The target is an antibiotic biosynthesis monooxygenase from Alphaproteobacteria; the sequence may be one domain of it.

Target sequence: MYIAMNRFKVIKGMEAEFEEVWRNRPRNLHEMEGYVSFNLLKGATAEDHTLYSSHTVWQTQENFVAWTKSQQFRDSHKGAGDRKPMFLGHPNFEGFESVEGVG

Starting binder, a nanobody: EVQLVESGGGTVQPGGSLRLSCEVSGTGFQFLFGGWDRQAPGKQRELVATILFDGSALYADSVKGRFAISRDKDKNTVYLEMNNLKPEDTAVYYCDVLSEPSYKDRMGHSWGQGTQVTVSS

In silico complex, binder last:
């Protein structure tokens, strides 16, 4: 399995607004070959931010790459740049392949 | 904004080799990964190769073992070495880059203008 995580340092006080944007974002991931699951994760709170991560699971890394090149991806990402920033800096992307026999 | 310039296309005989280059320029973005797609006349654009931020590479089955993708982080350049070229490799090859702007909450693909590769006897 391949896990894609995109981490956000959400500005303190903007957690509810950030979550609402994700709650209302149209997602067509279920249409994509190899899609397994999606969750928005809330992490630790620091002095100036709260850590969040999108967490998307795919059967294969190829399935993830195909999604990033799809119309579904473009549709889910349009309009995102029209909002004021709710997080510090840019998001941090990390991809992981599951280790066979561990988990 | 992100700008992509492909080069290295041309006409070769079957069994020949070409090296495609894609120079990525611009400001205010983080380069995540790059790749090459191709489109032959009357066909849909298809993935050829992708190199991710960790250096791992994915290839279409039809090019595996013949093509090699690489990148130069210092030059923001993605390369595609194409060996043992076949007539079915004839297509316009497009560079693509996935990037994250430092002021937005979305990733986005940028595409080049394309470079023609023709394999004919």
């Amino acid at each position: 399995m391949y896990i894609a995580m995109n981490r956000f340092k959400v500005i303190k006080g903007m957690e509810a607004e950030f979550e609402e944007v994700w709650r209302n974002r149209p997602r067509n991931l279920h249409e994509m070959e190899g899609y397994v699951s999606f969750n928005l994760l809330k992490g630790a709170t620091a002095e100036d931010h709260t850590l969040y991560s999108s967490h998307t699971v795919w059967q294969t890394q190829e399935n993830f790459v195909a999604w990033t090149k799809s119309q579904q991806f473009r549709d889910s990402h349009k309009g995102a740049g029209d909002r004021k920033p709710m997080f510090l800096g840019h998001p941090n992307f990390e991809g992981f392949e599951s280790v066979e026999g561990v988990g | 904004e992100v700008q992509l310039v492909e080069s290295g296309g041309g006409t070769v005989q079957p069994g020949g080799s070409l090296r495609l280059s894609c120079e990525v320029s611009g400001t205010g973005f983080q380069f995540l990964f790059g790749g090459w797609d191709r489109q032959a006349p009357g066909k849909q654009r298809e993935l050829v190769a992708t190199i991710l931020f960790d250096g791992s590479a994915l290839y279409a089955d039809s090019v595996k073992g013949r093509f090699a993708i690489s990148r130069d982080k210092d030059k923001n350049t993605v390369y595609l070495e194409m060996n043992n070229l076949k007539p079915e490799d004839t297509a316009v090859y497009y560079c693509d880059v996935l990037s994250e702007p430092s002021y937005k909450d979305r990733m986005g693909h940028s595409w080049g203008q394309g470079t023609q590769v023709t394999v004919s006897s």

No binding was measured for this document: every structure and every effect described here is a computed prediction.

## Candidate 1: T50K + Y103T

The starting nanobody served as the first baseline, and the outcome of T50K + Y103T was a predicted loss of binding to the target. Residues are numbered sequentially along each chain, which puts the binder's T50 in CDR2 and its Y103 in CDR3. Neither the baseline nor the candidate could be placed on the target with confidence, so there were no reliable contacts to compare and the loss has no structural explanation. Both substitutions were dropped, and the starting design remained the baseline.

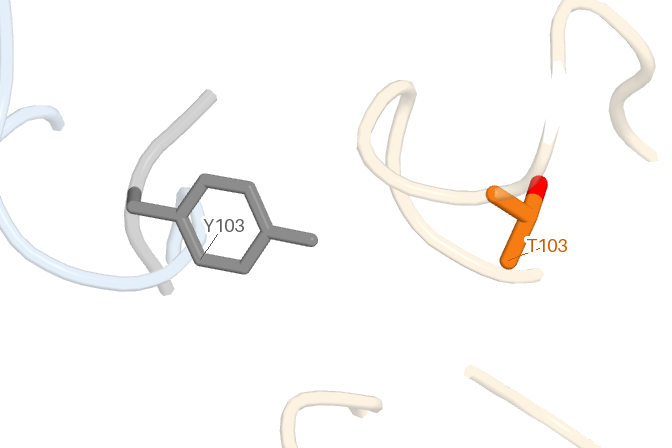
Close-up of Y103T, with the old binder laid onto the new pose: the old side chain is gray and the new one orange, while target residues, drawn in blue elsewhere, are all too far away to appear. These views use one predicted model apiece and draw its polar contacts as dashes; the discussion ignores those that don't recur across predictions.

## Candidate 2: L32I

The binder with L32I was predicted to outbind the baseline. Position 32 lies in CDR1. With leucine there, the complex had no dependable model; with isoleucine, a confident one appeared, in which I32 packed against the target's F93, a strand residue. A nonpolar side chain suits an aromatic neighbor, but leucine is equally nonpolar and of the same size, so the contacts do not explain why isoleucine did better. L32I was carried forward into the new baseline.

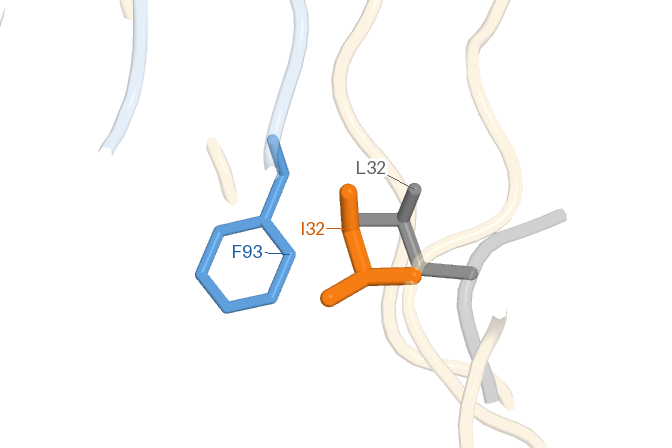
Close-up of L32I beside F93 of the target.

## Candidate 3: E100Q + K104S

On this binder, E100Q + K104S was predicted to bind the target more tightly. Both positions are in CDR3. In the baseline, E100 hydrogen-bonded to the target's N6 and packed on P91. Q100 kept both contacts and added a hydrogen bond from its side chain to the backbone of P91. K104 had only grazed F87 and P91, and S104 made similarly light contact with them and with A80 and G81. Glutamine may suit this spot because it can hydrogen-bond without carrying a charge, although the two substitutions were not tested apart. Both were carried forward.

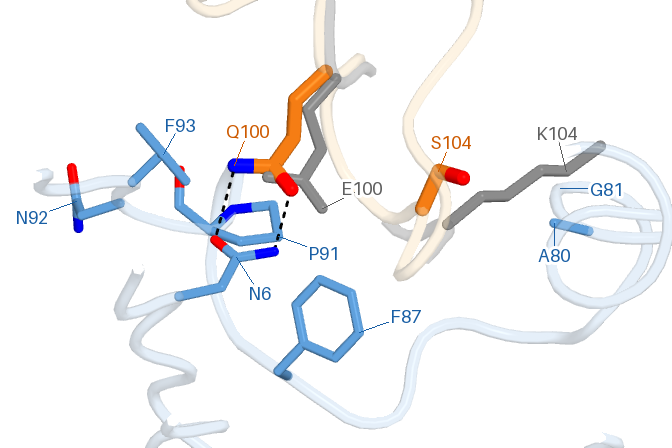
Close-up of E100Q and K104S, with N6, A80, G81, F87 and P91 among the target residues drawn.

## Candidate 4: S102P + D105Y

S102P + D105Y was expected to leave the complex with the target about as strong as before. In the baseline, S102 packed on the target's H90, while D105 packed on F8 and F87 and formed a salt bridge with R25. P102 kept only light contact with G89 and H90. Y105 gave up the salt bridge and packed on F8, V21 and A80 instead, and the binder's R106 gained a side-chain hydrogen bond to the backbone of H77. One reading is that the new aromatic packing roughly offset the lost charge pairing. With no clear advantage, neither substitution was kept.

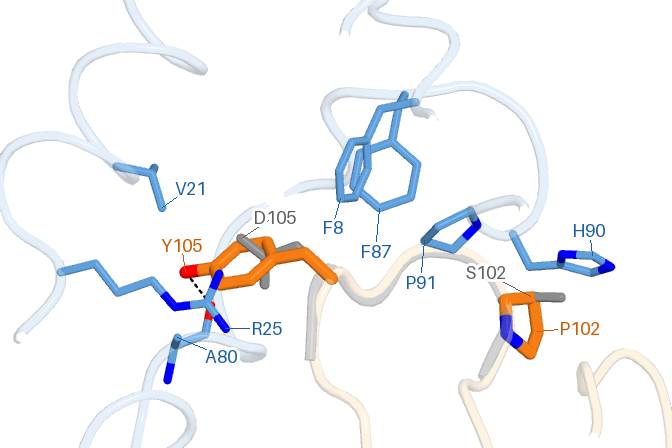
Close-up of D105Y and S102P, with F8, V21, R25, A80 and H90 among the target residues drawn.

## Candidate 5: F53Y + L98R

The candidate with F53Y + L98R was likely a much poorer binder than the baseline. In the baseline, F53 in CDR2 packed on the target's F93 and E94, and L98 in CDR3 packed on T68 and F73. The candidate had no trustworthy placement, so what the new side chains would touch is unknown. Arginine brings a positive charge to a place where leucine had met the aromatic F73, which may have been costly, but the separate effect of F53Y cannot be read from this pair. The baseline was unchanged.

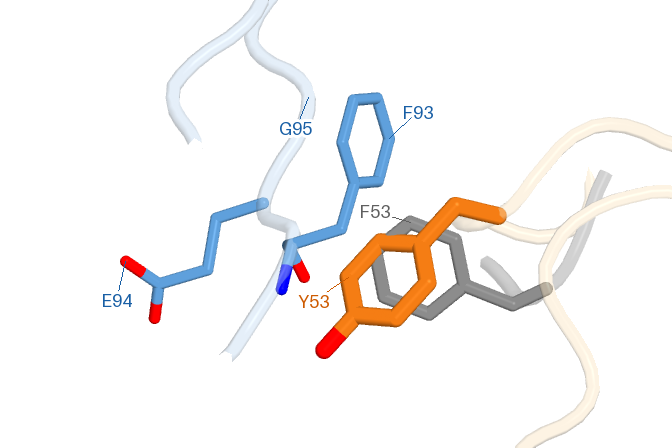
Close-up of F53Y, with the variant laid onto the earlier design's pose, near F93, E94 and G95 of the target.

## Candidate 6: L52F + S102E

L52F + S102E was predicted to improve binding by a large margin. In CDR2, L52 had packed only on the target's Q61. F52 packed on Q61 and also on F64, V65 and F93, a mostly nonpolar patch shared between a helix and a strand. In CDR3, E102 kept the contact that S102 had made with H90 and added one with G89. One contact disappeared, between the binder's L98 and the target's F73. Phenylalanine is larger than leucine, which probably helped it reach more of the patch, but E102 may have contributed too. Both substitutions were carried forward.

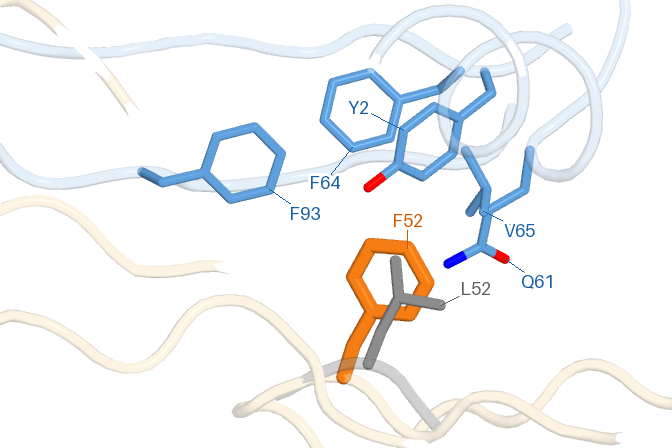
Close-up of L52F with Y2, Q61, F64, V65 and F93 of the target.

## Candidate 7: S56D

The outcome of S56D was a large predicted loss of binding to the target. S56, in CDR2, had hydrogen-bonded to the target's Q61. With aspartate in its place, the modelled complex was no longer reliable, and that contact could not be confirmed. Because this substitution was made alone, the loss belongs to it. Aspartate adds a negative charge in the neighborhood of the target's acidic E97, and repulsion there is a plausible cause. S56 stayed in the baseline.

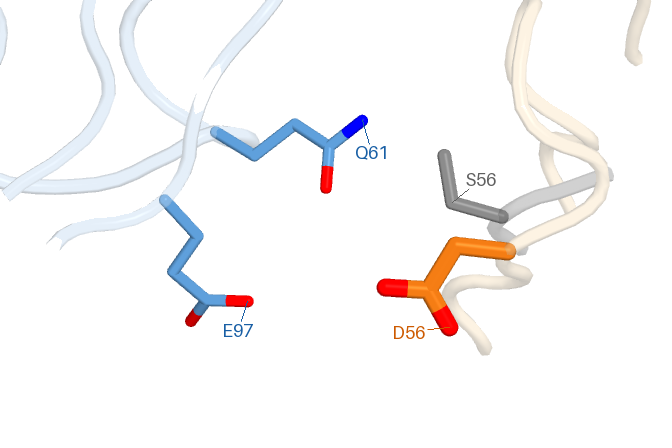
Close-up of S56D, with the variant laid onto the earlier design's pose, near Q61 and E97 of the target.

## Candidate 8: F52R + L58Y

The binder with F52R + L58Y was predicted to fall far short of the baseline. F52 had packed on the target's Q61, F64, V65 and F93; R52 kept only Q61. Nearby in CDR2, L58 had packed on Q61, E62 and V65, while Y58 kept only E62. Contacts elsewhere also vanished: Q30 with H90, F33 with T68, and F53 with F93. A charged arginine is a poor match for a nonpolar patch, which may account for part of the loss, though L58Y also gave up contacts. Neither substitution was kept.

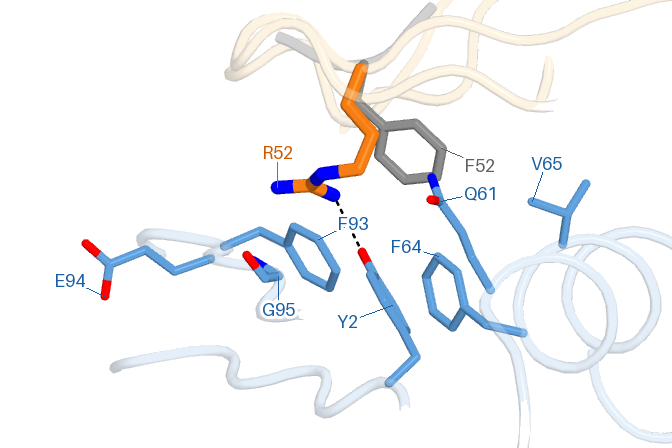
Close-up of F52R, with Q61, F64, V65 and F93 among the target residues drawn.

## Candidate 9: F52R + R106G

On this binder, F52R + R106G was predicted to bind the target much more loosely. As in the previous candidate, R52 held on to Q61 and lost F64, V65 and F93. In CDR3, R106 had packed on the target's H77 and A80, and G106 only skimmed A80. The binder's D105 gained a salt bridge with the target's R83, but this did not rescue the prediction. The charge placed at position 52 again offers a likely reason, with the lost R106 side chain as a possible second one. The baseline stood.

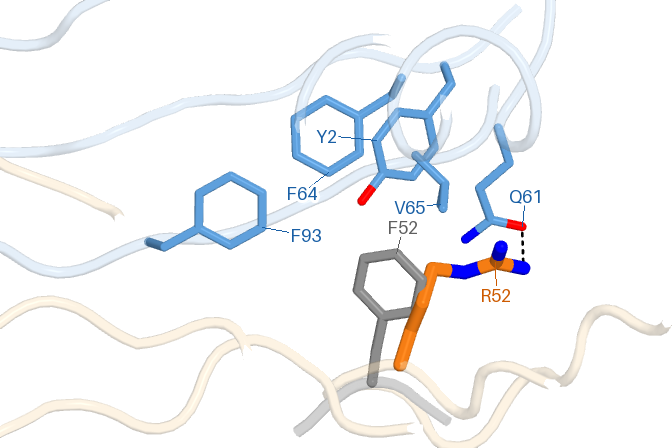
Close-up of F52R with Y2, Q61, F64, V65 and F93 of the target.

## Candidate 10: F29T + L98M

F29T + L98M was expected to weaken the complex with the target severely. F29, in CDR1, had made only slight contact with the target's H90, whereas L98 had packed on T68. The candidate had no pose firm enough to show what replaced either contact. Methionine is nonpolar, as leucine is, so simple polarity does not explain the size of the drop, and the pair leaves open which substitution mattered more. Neither was carried forward.

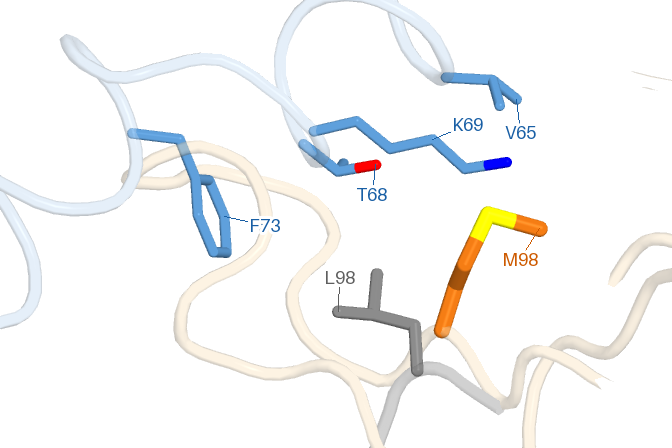
Close-up of L98M, with the variant laid onto the earlier design's pose, near V65, T68, K69 and F73 of the target.

## Candidate 11: F29R + F52D

With F29R + F52D, the candidate was likely a far poorer binder than the baseline. R29 packed on the target's H90, a firmer contact than F29 had made. D52, however, held no lasting contact with the target, so Q61, F64, V65 and F93 all lost their partner at that position. Q30 also lost its packing on H90 and N92 and its side-chain hydrogen bond to the backbone of F93. Some contacts were gained: F33 with F93, L98 with F73, and a hydrogen bond between D105 and W22. A small, charged aspartate probably cannot replace phenylalanine's nonpolar packing. The baseline kept both phenylalanines.

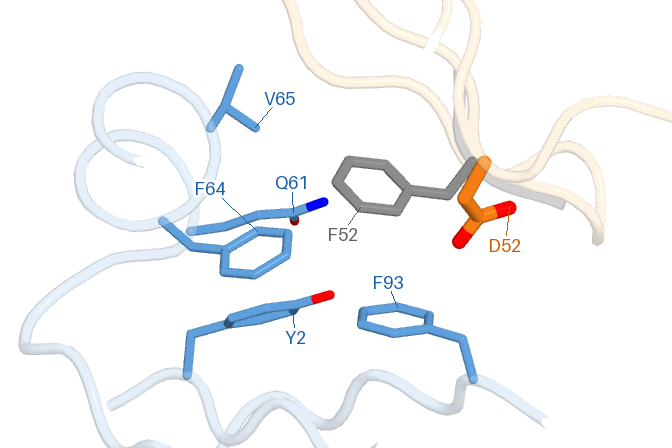
Close-up of F52D with Y2, Q61, F64, V65 and F93 of the target.

## Candidate 12: F29L + D96Y

F29L + D96Y was predicted to weaken binding by a wide margin. D96, in CDR3, had formed a salt bridge with the target's K69, while F29 had only brushed H90. The candidate's pose could not be trusted, so no replacement contacts can be described. Tyrosine is normally uncharged and cannot take over aspartate's ionic pairing with lysine, which is a reasonable partial explanation. The contribution of F29L remains unknown. Both substitutions were set aside.

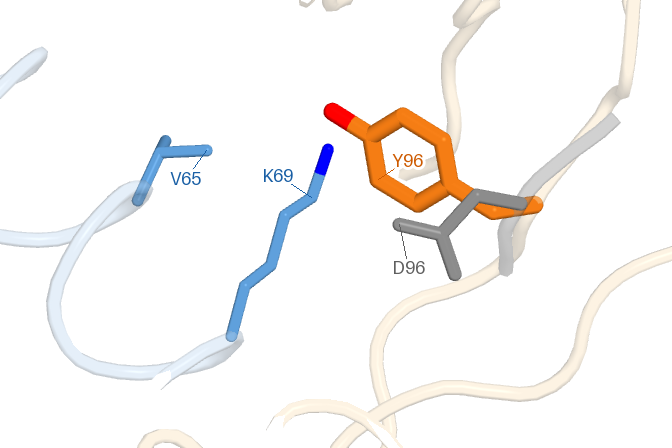
Close-up of D96Y, with the variant laid onto the earlier design's pose, near V65 and K69 of the target.

## Candidate 13: D105W + H109E

The outcome of D105W + H109E was a large predicted loss of binding to the target. W105 still packed on the target's F8 and F87, and on R25 as well, but the salt bridge between D105 and R25 was gone. H109 had packed on T68 and K69 and hydrogen-bonded to T68, including its backbone; E109 merely packed on K69. Q100 lost its hydrogen bond to the backbone of P91, and M107 lost F93, while W111 gained K69. The lost polar contacts probably outweighed the added aromatic surface, but the two substitutions cannot be separated. The baseline was unchanged.

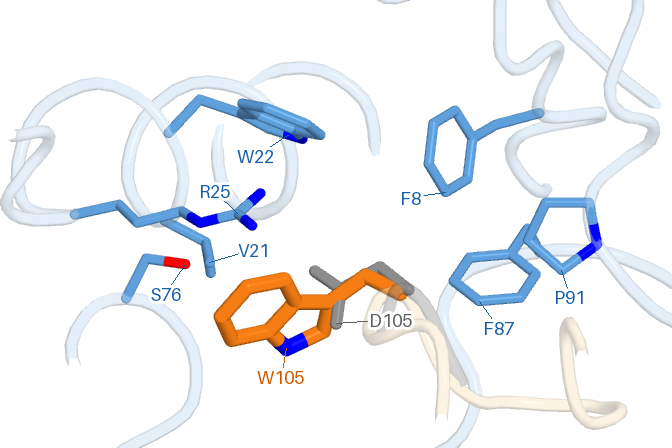
Close-up of D105W, with F8, W22, R25 and F87 among the target residues drawn.

## Candidate 14: F52S + S56N

The binder with F52S + S56N was predicted to fare far worse than the baseline. S52 made only glancing contact with the target's Q61 and none with F64, V65 or F93. N56 lost the hydrogen bond that S56 had made to Q61, leaving faint contact with Q61 and E97. Serine is small and polar, so it probably leaves much of the nonpolar patch uncovered, while the change at position 56 may have added to the damage. Neither substitution was retained.

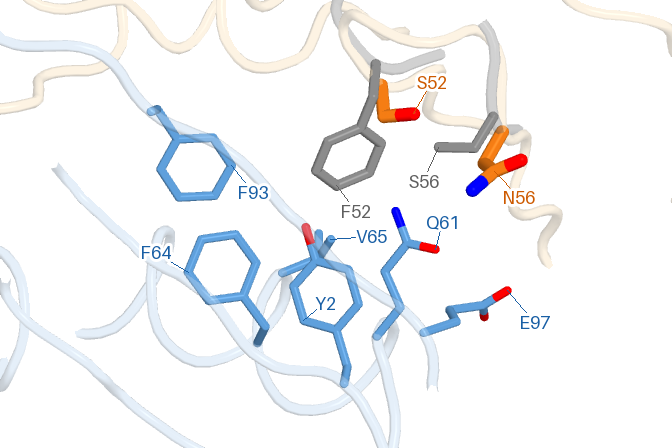
Close-up of F52S and S56N, with Q61, F64, V65, F93 and E97 among the target residues drawn.

## Candidate 15: F33R + T50G

On this binder, F33R + T50G was predicted to bind the target much more loosely. F33, in CDR1, had packed on the target's helix residues F64, V65 and T68. T50, in CDR2, had only lightly touched V65. No credible arrangement of the candidate on the target emerged. Putting a charged arginine where an aromatic ring had met F64 and V65 is the likelier source of trouble, though T50G was not tested alone. Both original residues stayed.

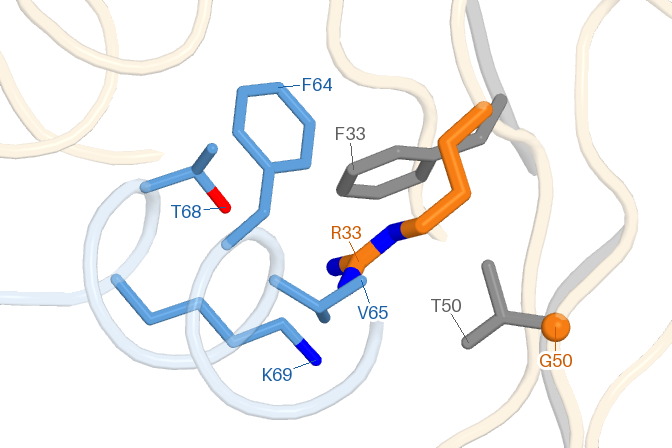
Close-up of F33R and T50G, with the variant laid onto the earlier design's pose, near F64, V65, T68 and K69 of the target.

## Candidate 16: F31I + G108T

F31I + G108T was expected to strengthen the complex with the target. Neither F31 nor I31, in CDR1, held a steady contact with it. In CDR3, G108 had made none, and T108 only lightly touched F73. The larger differences lay elsewhere: L98 gained packing on F64 and F73, and D105 gained a hydrogen bond to W22, while Q30 lost its contacts with N92 and F93. The extra packing by L98 may have helped, but how either substitution produced it is unclear. Both were carried forward.

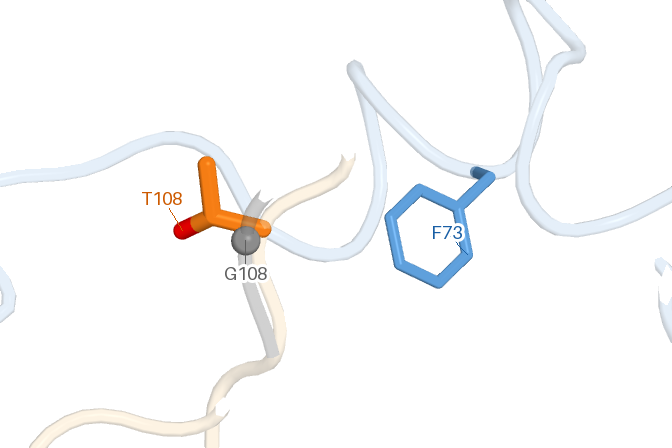
Close-up of G108T beside F73 of the target.

## Candidate 17: Q30G + T108N

With Q30G + T108N, the candidate was likely a much poorer binder than the baseline. Q30, in CDR1, had packed on the target's H90, and G30 held no steady contact. N108 lost the light touch that T108 had made on F73. The whole binder also shifted on the target, and with that went the packing of F52 on F64, the hydrogen bond from S56 to Q61, and the packing of L58 on Q61. Glycine has no side chain with which to hold H90, which may have contributed to the shift. The baseline remained as it was.

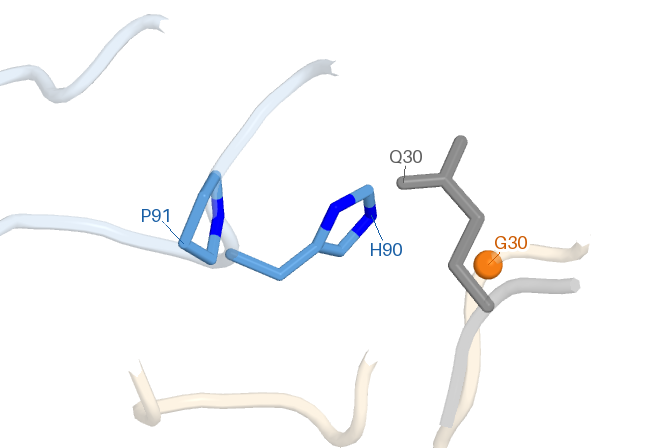
Close-up of Q30G near H90 and P91 of the target.

## Candidate 18: H109P

H109P was predicted to weaken binding. H109 had packed on the target's T68 and K69; P109 packed on F73 instead, and L98 lost its contact with F64. This substitution was made alone, so the loss can be assigned to it. Proline lacks histidine's polar ring, which may make it a poorer partner for T68 and K69. H109 was kept.

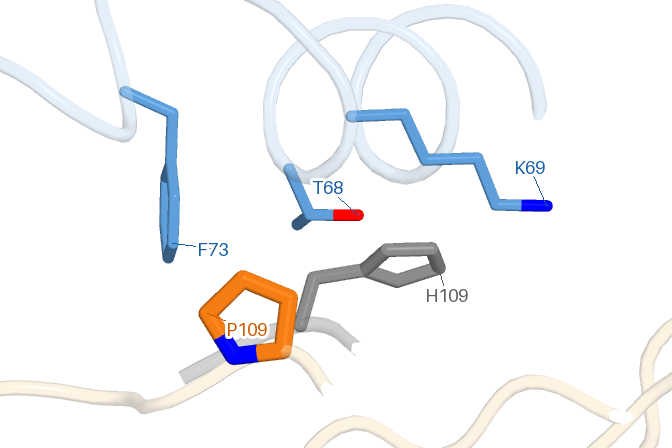
Close-up of H109P with T68, K69 and F73 of the target.

## Candidate 19: L98H + S104Y

The outcome of L98H + S104Y was a large predicted loss of binding to the target. L98 had packed on the target's F64, T68 and F73, and S104 had lightly touched F8, F87 and P91. The candidate gave no dependable pose, so the fate of these contacts is unknown. Histidine is more polar than leucine, a possible handicap beside two phenylalanines, but the bulkier Y104 could also have contributed. Neither substitution was kept.

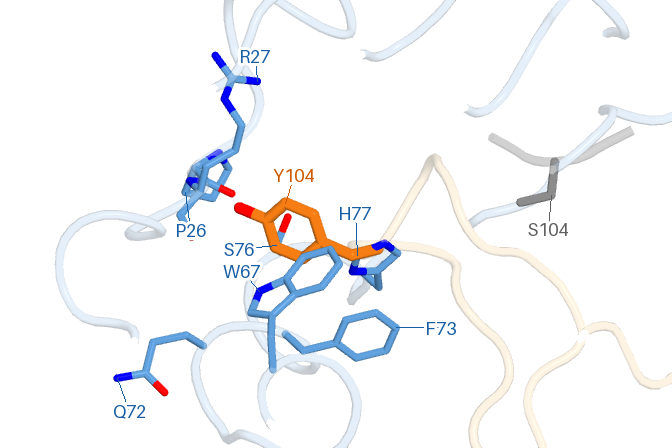
Close-up of S104Y, with the variant laid onto the earlier design's pose, with W67, F73 and H77 among the target residues drawn.

## The final design

The overall best was the baseline left after the last candidate. It carries F31I, L32I, L52F, E100Q, S102E, K104S and G108T, and it was predicted to bind far better than the starting nanobody.

Final binder: EVQLVESGGGTVQPGGSLRLSCEVSGTGFQIIFGGWDRQAPGKQRELVATIFFDGSALYADSVKGRFAISRDKDKNTVYLEMNNLKPEDTAVYYCDVLSQPEYSDRMTHSWGQGTQVTVSS

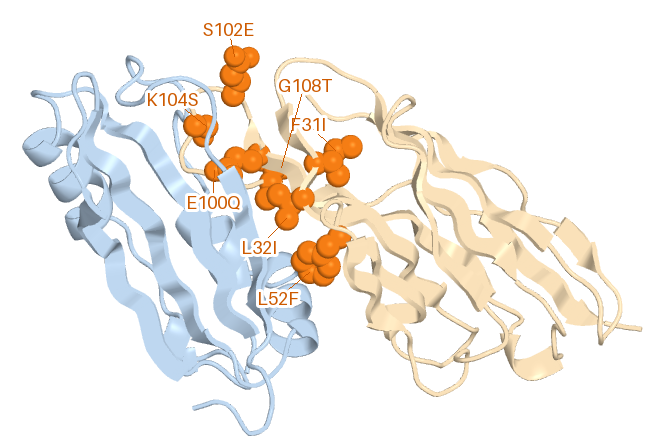
The whole final complex, with the target in pale blue, the binder in pale orange, and the side chains that differ from the start shown as orange spheres.

## What this target favors in a binder

The predictions favor a nonpolar core set against the target's F64, V65 and F73. F52 is its clearest element: arginine, aspartate and serine there all accompanied large predicted losses, though always with a second substitution. L98 showed the same pattern with arginine, methionine and histidine, so even a nonpolar replacement is not clearly safe. F33 also belongs to this core, and its one tested replacement, arginine, came with a large loss. I32 adds packing on F93.

Around that core, the predictions favor matched polar contacts. D96 and D37 pair with the target's K69, and D105 pairs with R25, so acidic side chains suit these places. D105 is less clear-cut than it looks, since tyrosine there came out about even alongside S102P, while tryptophan accompanied a large loss alongside H109E. Q100 can hydrogen-bond to N6, and Q30 covers H90. A small, uncharged serine is favored at position 56, next to Q61, where aspartate alone was predicted to be very costly. Histidine is favored over proline at position 109, also on the evidence of a single substitution.

The main things to avoid are charged or small polar residues facing the nonpolar patch, and added negative charge near Q61 and E97. Position 29 calls for caution: threonine, arginine and leucine all appeared in much weaker candidates, yet each came with a change at a major contact position, and F29 itself touched little. Single substitutions at positions 29, 52 and 98 would do most to sharpen these lessons.